Substitutions in a minibinder against a cupin family protein

The target was a quercetin dioxygenase-like cupin family protein from Pseudomonadota.

Target sequence: MNRVFRLASILTAAMTLSAPLQSAKAADATHAASAVNLANGGRTAGTPPPAKDTVVLQRVPVAGTHREMGMGIAEFPPNAAKPRHKATGPEVAYVLEGEVTVQVDGQPDQIVHAGESYRMPANVVHVTKAGPAGAKVLATWAWTPGKPFNVAAPN

Starting binder: MKRRREDEMDIERTLQAFYEYMKEELKELLDEDGSEEIDEGIEESVQEFAELVKEFLEESLRR

All structures and binding effects here are model predictions, and experiments might show something different.

Trial 1. L29I, F49Y and V53E were predicted to destabilize the complex severely, and the starting design remained the parent. In that design, binder Phe49 lay against the target's Val60, Met69, Gly70, Met71 and Thr140, Val53 touched target Met71, and Leu29 met target Arg67. The variant could not be placed reliably on the target. Adding a hydroxyl and a charge to a largely nonpolar patch was a plausible cause, although the three effects could not be separated.

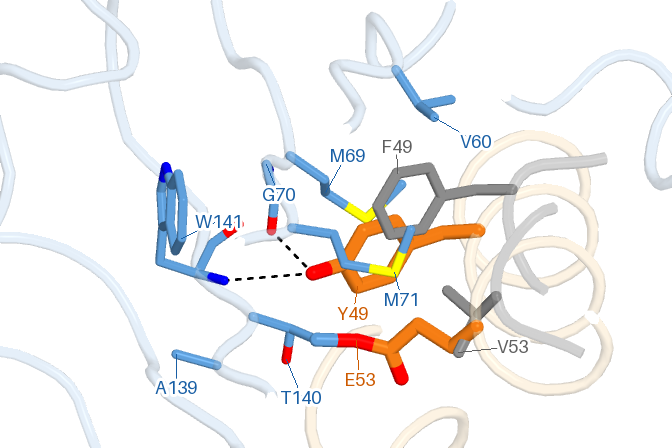
F49Y and V53E near target Val60, Met69, Met71 and Thr140, with old side chains gray, new ones orange and target residues blue. Throughout, dashed lines are the polar contacts of just the one model drawn; a bond that most other predictions lack is treated as absent in the text.

Trial 2. With L52I and L57K, predicted binding was weaker, so the pair was dropped. Binder Ile52 rested on target Gln58, which leucine had only grazed. Lys57 kept the old leucine's contacts with target Tyr94 and Leu138, but brought a charge to these hydrophobic partners, which probably accounted for the loss.

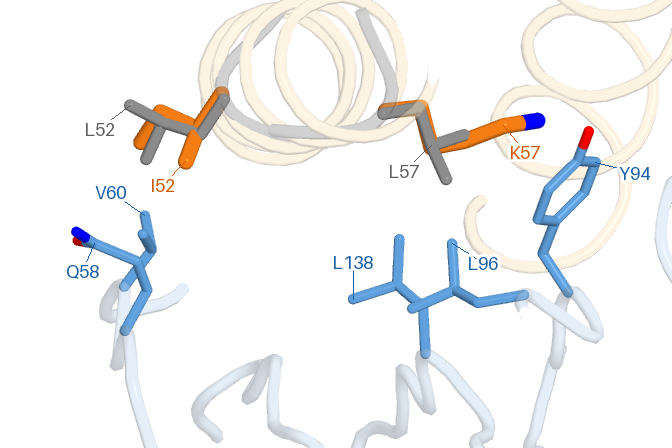
L57K and L52I with target Gln58, Tyr94 and Leu138.

Trial 3. F18M, E25M and E48Y left predicted binding about the same, and the parent stayed. Binder Met18 kept the phenylalanine's contact with target Val92 but lost Thr140. Met25 took the glutamate's place against target Pro90, and Tyr48 made firmer contact with target Val60. Either the changes mattered little or they offset one another.

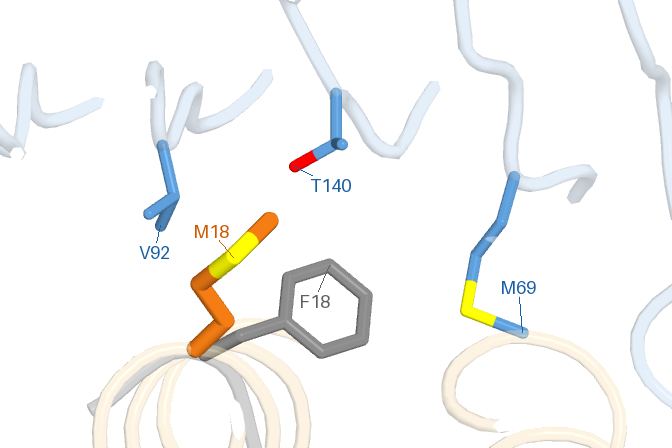
F18M with target Met69, Val92 and Thr140.

Trial 4. The variant with E25F and L26F was far less likely to bind, by the model, and was discarded. In the parent's first helix, Glu25 touched target Pro90 while Leu26 fitted among target Val62, Arg67, Met69 and Ala142. No dependable binding arrangement emerged for the variant. Two adjacent rings may have been too bulky for this surface.

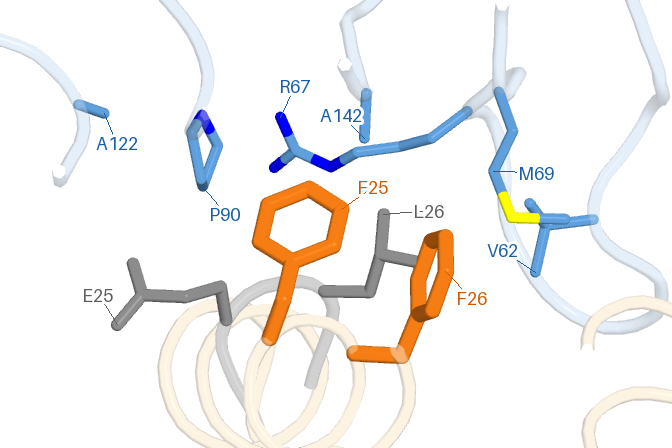
L26F and E25F with target Val62, Arg67, Met69, Pro90 and Ala142.

Trial 5. L29M, L52I and S60Y were predicted to stabilize the complex, and this variant became the parent. Near the end of the binder's second helix, Ser60 had scarcely reached target Leu96. Tyr60 lay against Leu96 and Glu97 of the target and hydrogen-bonded to the latter, a good use of a ring with a polar tip. Binder Ile52 engaged target Gln58 and Met71, while Met29 preserved the packing and backbone hydrogen bond with target Arg67. The tyrosine offered the clearest explanation, though it was not tested alone.

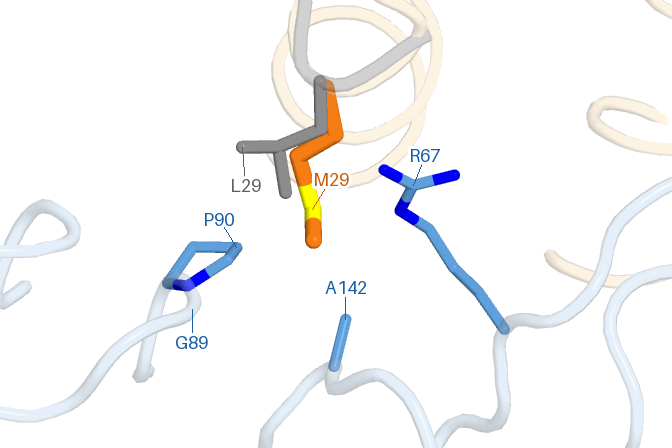
L29M with target Arg67, Pro90 and Ala142.

Trial 6. A17L, F18I and E55K gave what was expected to be a stronger binder, and all three were carried forward. Binder Ala17 had made no lasting contact, whereas Leu17 reached target Val92 and Arg119. Ile18 kept target Val92 but gave up Thr140, which binder Met22 now touched. Position 55 stayed clear of the target. The two aliphatic side chains may together have covered Val92 more effectively.

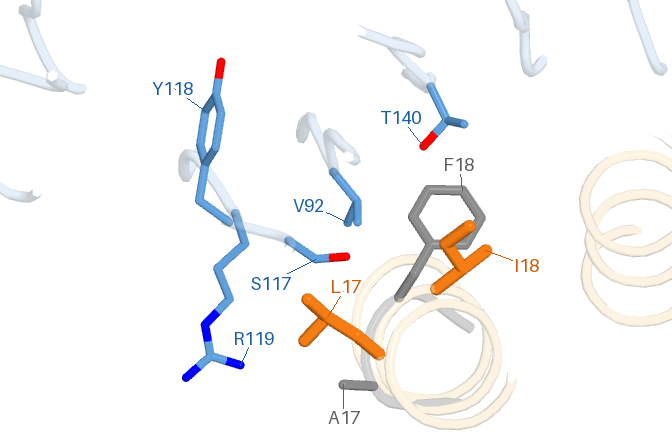
F18I and A17L with target Val92, Arg119 and Thr140, the old binder overlaid on the new pose.

Trial 7. Predicted binding was essentially unchanged by Y21Q and I38T, and neither was kept. Binder Gln21 retained the tyrosine's contacts with target Pro90, Val92 and Arg119 and added a hydrogen bond to the backbone of target Met120. Thr38 lost the isoleucine's faint contact with the target loop from Ala63 to Thr65. A long polar side chain could apparently stand in for the ring at position 21.

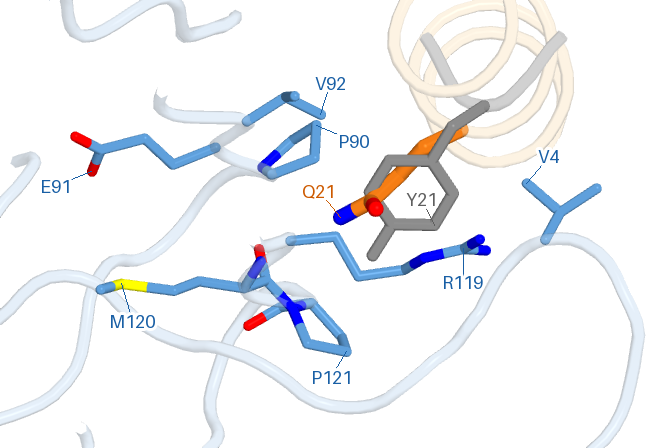
Y21Q with target Pro90, Val92, Arg119 and Met120.

Trial 8. L17I, I38E and Y60R made the design neither more nor less likely to bind, by the model, so the parent stood. Binder Ile17 touched the same target residues as leucine, and Glu38 remained peripheral. Arg60 still met target Leu96 and replaced the hydrogen bond to Glu97 with a salt bridge. It also approached the positive charge of target Lys136, which may have cancelled any benefit.

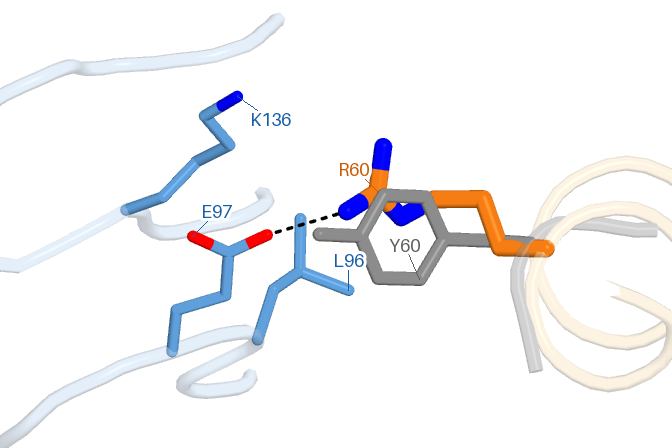
Y60R with target Leu96, Glu97 and Lys136, the old binder overlaid on the new pose.

Trial 9. L26G, L30N and L61I weakened predicted binding and were set aside. Binder Gly26 lost everything leucine had touched on the target: Val62, Arg67, Met69 and Ala142. Asn30 lost marginal contacts, Ile61 drew back from target Tyr94, and the backbone hydrogen bond between binder Met29 and target Arg67 disappeared. Removing the side chain at 26 was probably the main cost, particularly as glycine also tends to loosen helices.

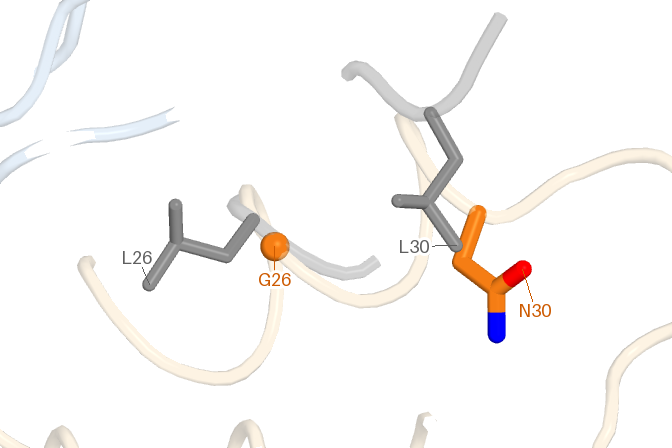
L26G and L30N, the old binder overlaid on the new pose, with no target residue near enough to draw.

Trial 10. E25A and I42F produced what was expected to be a weaker binder, and the parent was retained. Binder Ala25 still touched target Pro90, and Phe42 still touched target Val62, so the larger ring found no new partner. Binder Met22 and Met29 lost target Glu91 and Pro90, respectively, but contacts formed elsewhere, including a salt bridge from binder Asp33 to target Arg67. These mixed changes did not clearly explain the result.

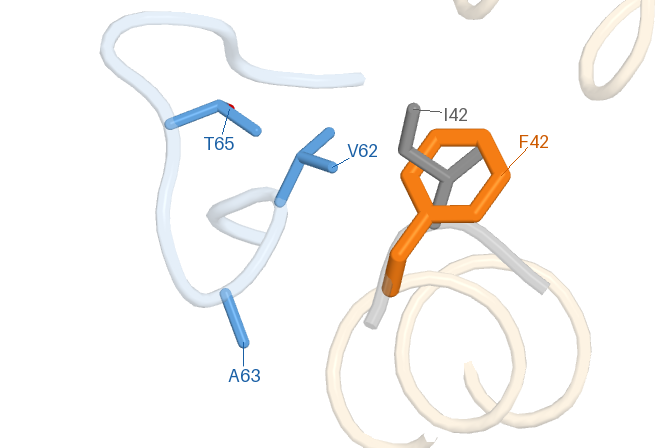
I42F with target Val62, Ala63 and Thr65.

Trial 11. L26F, S45T and I52Q were predicted to destabilize the complex and were not adopted. This time binder Phe26 was accommodated against target Val62, Arg67 and Met69, but it missed Ala142, and Met29 lost its backbone hydrogen bond to target Arg67. Binder Thr45 gained target Met69 while losing the serine's hydrogen bond to the backbone of target Ala63. Gln52 stayed on target Gln58. The extra bulk at 26 and 45 may have disturbed the fit along this target loop.

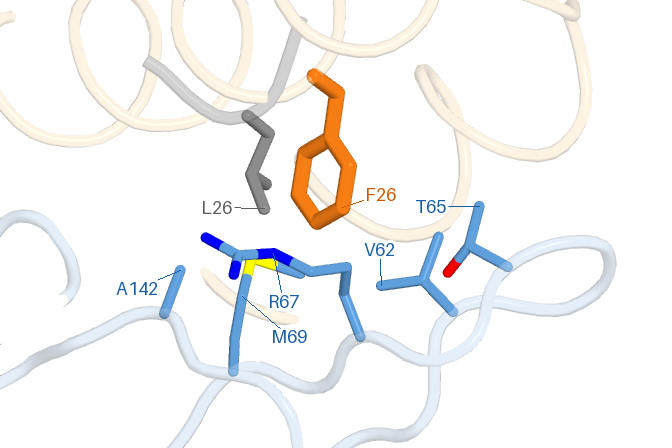
L26F with target Val62, Arg67, Met69 and Ala142.

Trial 12. With R5E, M22F and L30V, predicted binding held roughly level, and the parent was unchanged. Binder Phe22 kept the methionine's contacts with target Pro90, Glu91, Thr140 and Trp141 and added Met69 and Val92. Position 5 remained off the interface and position 30 at its fringe. The site around 22 seemed to have room for a ring, but more contacts brought no evident gain.

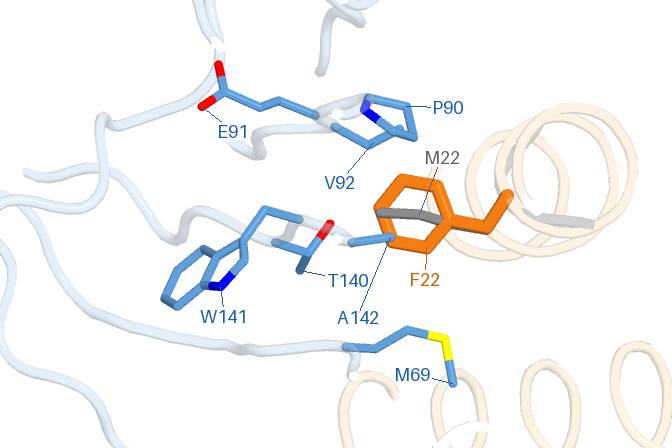
M22F with target Met69, Pro90, Val92, Thr140 and Trp141, the old binder overlaid on the new pose.

Trial 13. T14V, M22D, D31G and E48V made the design less likely to bind, by the model, and were dropped. Binder Val14 kept target Tyr94 but, lacking a hydroxyl, lost the threonine's hydrogen bond to target Ser117. Short, charged Asp22 only skimmed the site that methionine had filled and phenylalanine had also fitted. Positions 31 and 48 had little contact to lose, so the changes at 14 and 22 were the likelier causes.

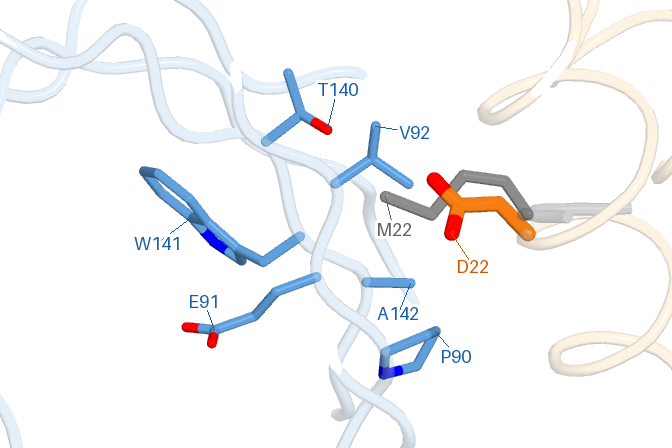
M22D with target Pro90, Glu91, Val92, Thr140 and Trp141.

Trial 14. K2R, G41N, I42V and I52M led to weaker predicted binding, leaving the parent in place. Binder Asn41 gained a hydrogen bond to the backbone of target Ala63, Val42 stayed on target Val62, and Met52 touched target Val60 as well as Gln58. Against these gains, Arg2 lost a faint contact and binder Val53 lost target Met71. The contacts gave no decisive explanation.

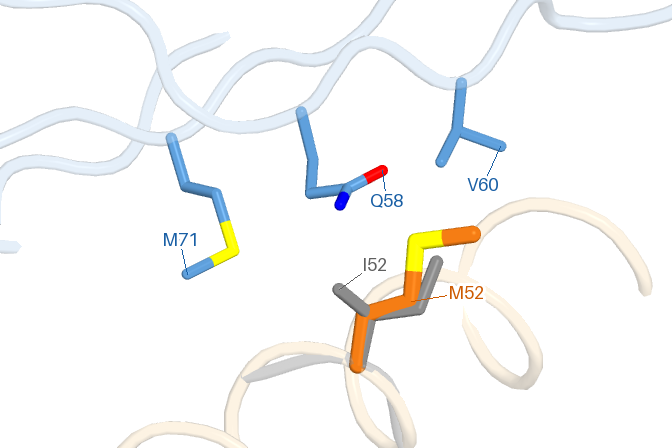
I52M with target Gln58, Val60 and Met71, the old binder overlaid on the new pose.

Trial 15. L15V and E44Q were predicted to stabilize the complex, and the variant became the new parent. Neither binder position made sustained contact with the target before or after, so the contacts did not explain the gain. An indirect effect on the binder's helices or overall charge was possible.

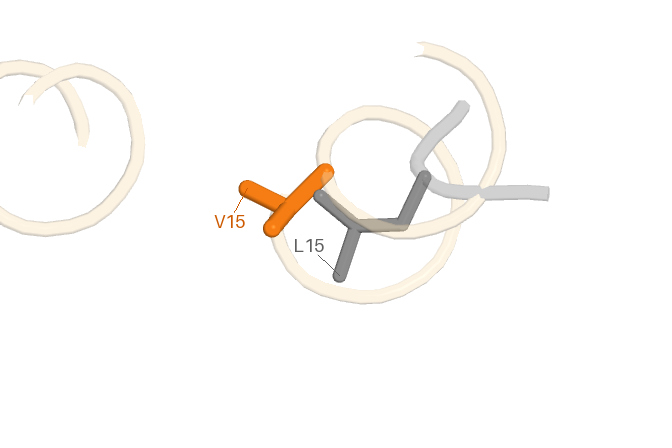
L15V, with no target residue near enough to draw.

Trial 16. E59D and R62D had no appreciable effect on predicted binding and were not kept. Both lay near the binder's C-terminus and had no persistent target partner in either form, which may explain why even a charge reversal was tolerated.

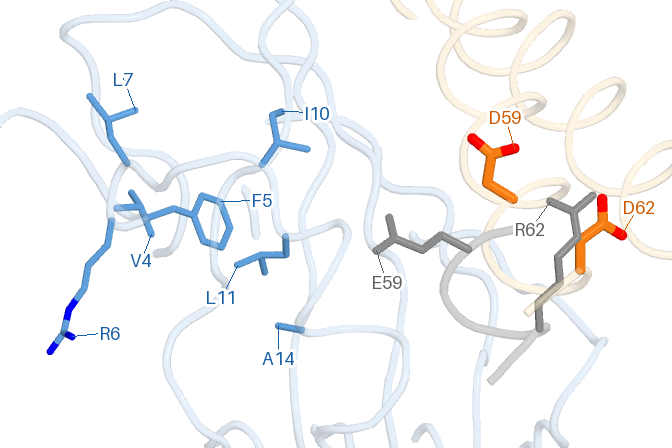
R62D and E59D with target residues including Val4, Phe5, Arg6 and Leu7.

Trial 17. The variant with D31Q, E58R and R62M was expected to bind about as well as the parent, which stayed. In the binder's loop, Gln31 lost the aspartate's glancing contact with target Arg67, while neighboring Leu30 settled against that arginine. Binder positions 58 and 62 remained uninvolved.

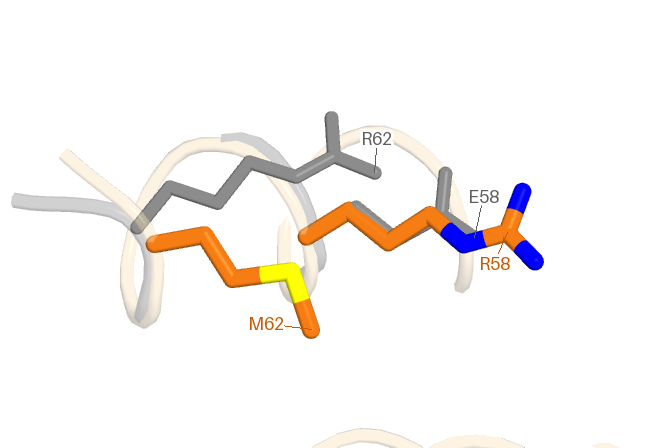
R62M and E58R, the old binder overlaid on the new pose, with no target residue near enough to draw.

Trial 18. For R4K, E59D and R62N, predicted binding was much the same, and none was carried forward. These binder positions, near the two ends of the chain, held no steady contact before or after. The termini again appeared permissive toward polar replacements.

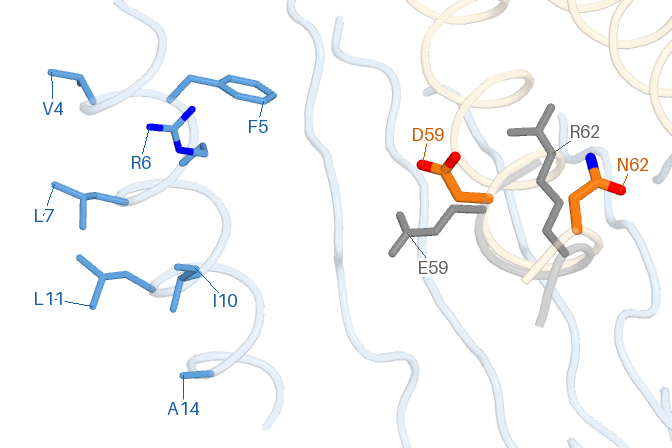
R62N and E59D with target residues including Val4, Phe5, Arg6 and Leu7.

Trial 19. D10N, L30V, G41L and R62D strengthened predicted binding, and all four were kept. Binder Asn10 gave up the aspartate's contact with target Tyr94 but hydrogen-bonded to the backbone of target Gly115, as its amide can donate a hydrogen bond where a carboxylate cannot. Leu41 rested on target Ala63, which glycine had hardly reached, and may also have steadied the second helix. Binder Ile38 gained target Gly64, Val30 loosened from target Thr65, and position 62 stayed free. Since L30V and R62D had appeared in neutral variants, positions 10 and 41 were the likelier contributors.

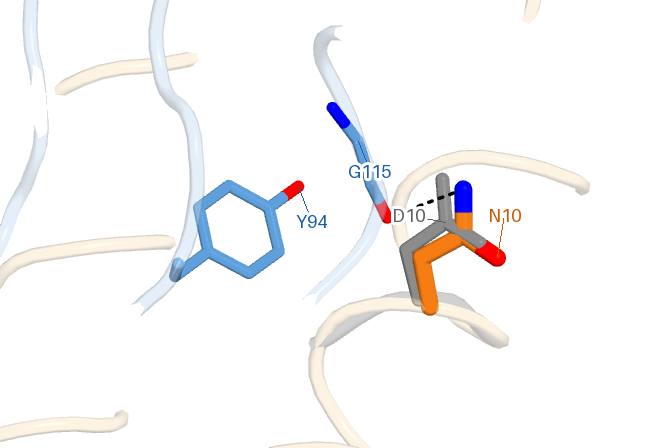
D10N with target Tyr94 and Gly115, the old binder overlaid on the new pose.

That variant was the best overall, with a confidently modelled interface and far stronger predicted binding than the starting design.

Final binder: MKRRREDEMNIERTVQLIYEYMKEELKEMVDEDGSEEIDELIEQSVQEFAEIVKKFLEEYLDR

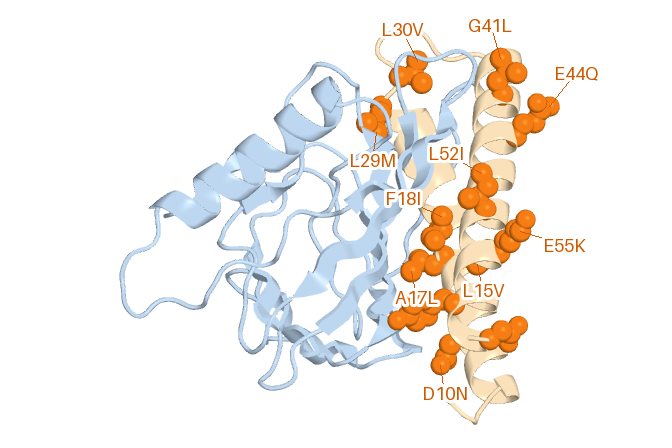
The final complex, with the target pale blue, the binder pale orange and side chains that differ from the start as orange spheres.

The predictions favored two helices laying hydrophobic side chains across the target's strands. On the first helix, aliphatic residues at 17 and 18 covered target Val92, methionine or phenylalanine at 22 filled the site by target Pro90 and Trp141, and Leu26 fitted among target Val62, Arg67, Met69 and Ala142. On the second, Ile42 met target Val62, while Val46, Phe49, Val53, Phe56 and Leu57 covered the surface formed by target Met69, Met71, Ile73, Tyr94 and Leu138.

Around this core, the favored design extended its reach with Leu41 on target Ala63 and Ile52 on target Gln58. It also made hydrogen bonds from binder Asn10, Thr14, Met29, Ser45 and Tyr60 to target Gly115, Ser117, Arg67, Ala63 and Glu97, respectively. Position 21 tolerated glutamine, and the chain ends accepted varied side chains.

Because substitutions came in groups, the warnings rested on inference. The predictions argued against charges at binder positions 22, 53 and 57, against glycine or phenylalanine at 26, against resizing Ile42, and against giving up the hydrogen bonds at 14 and 45. They favored keeping the hydrophobic core snug and uncharged while adding well-matched contacts at its edges.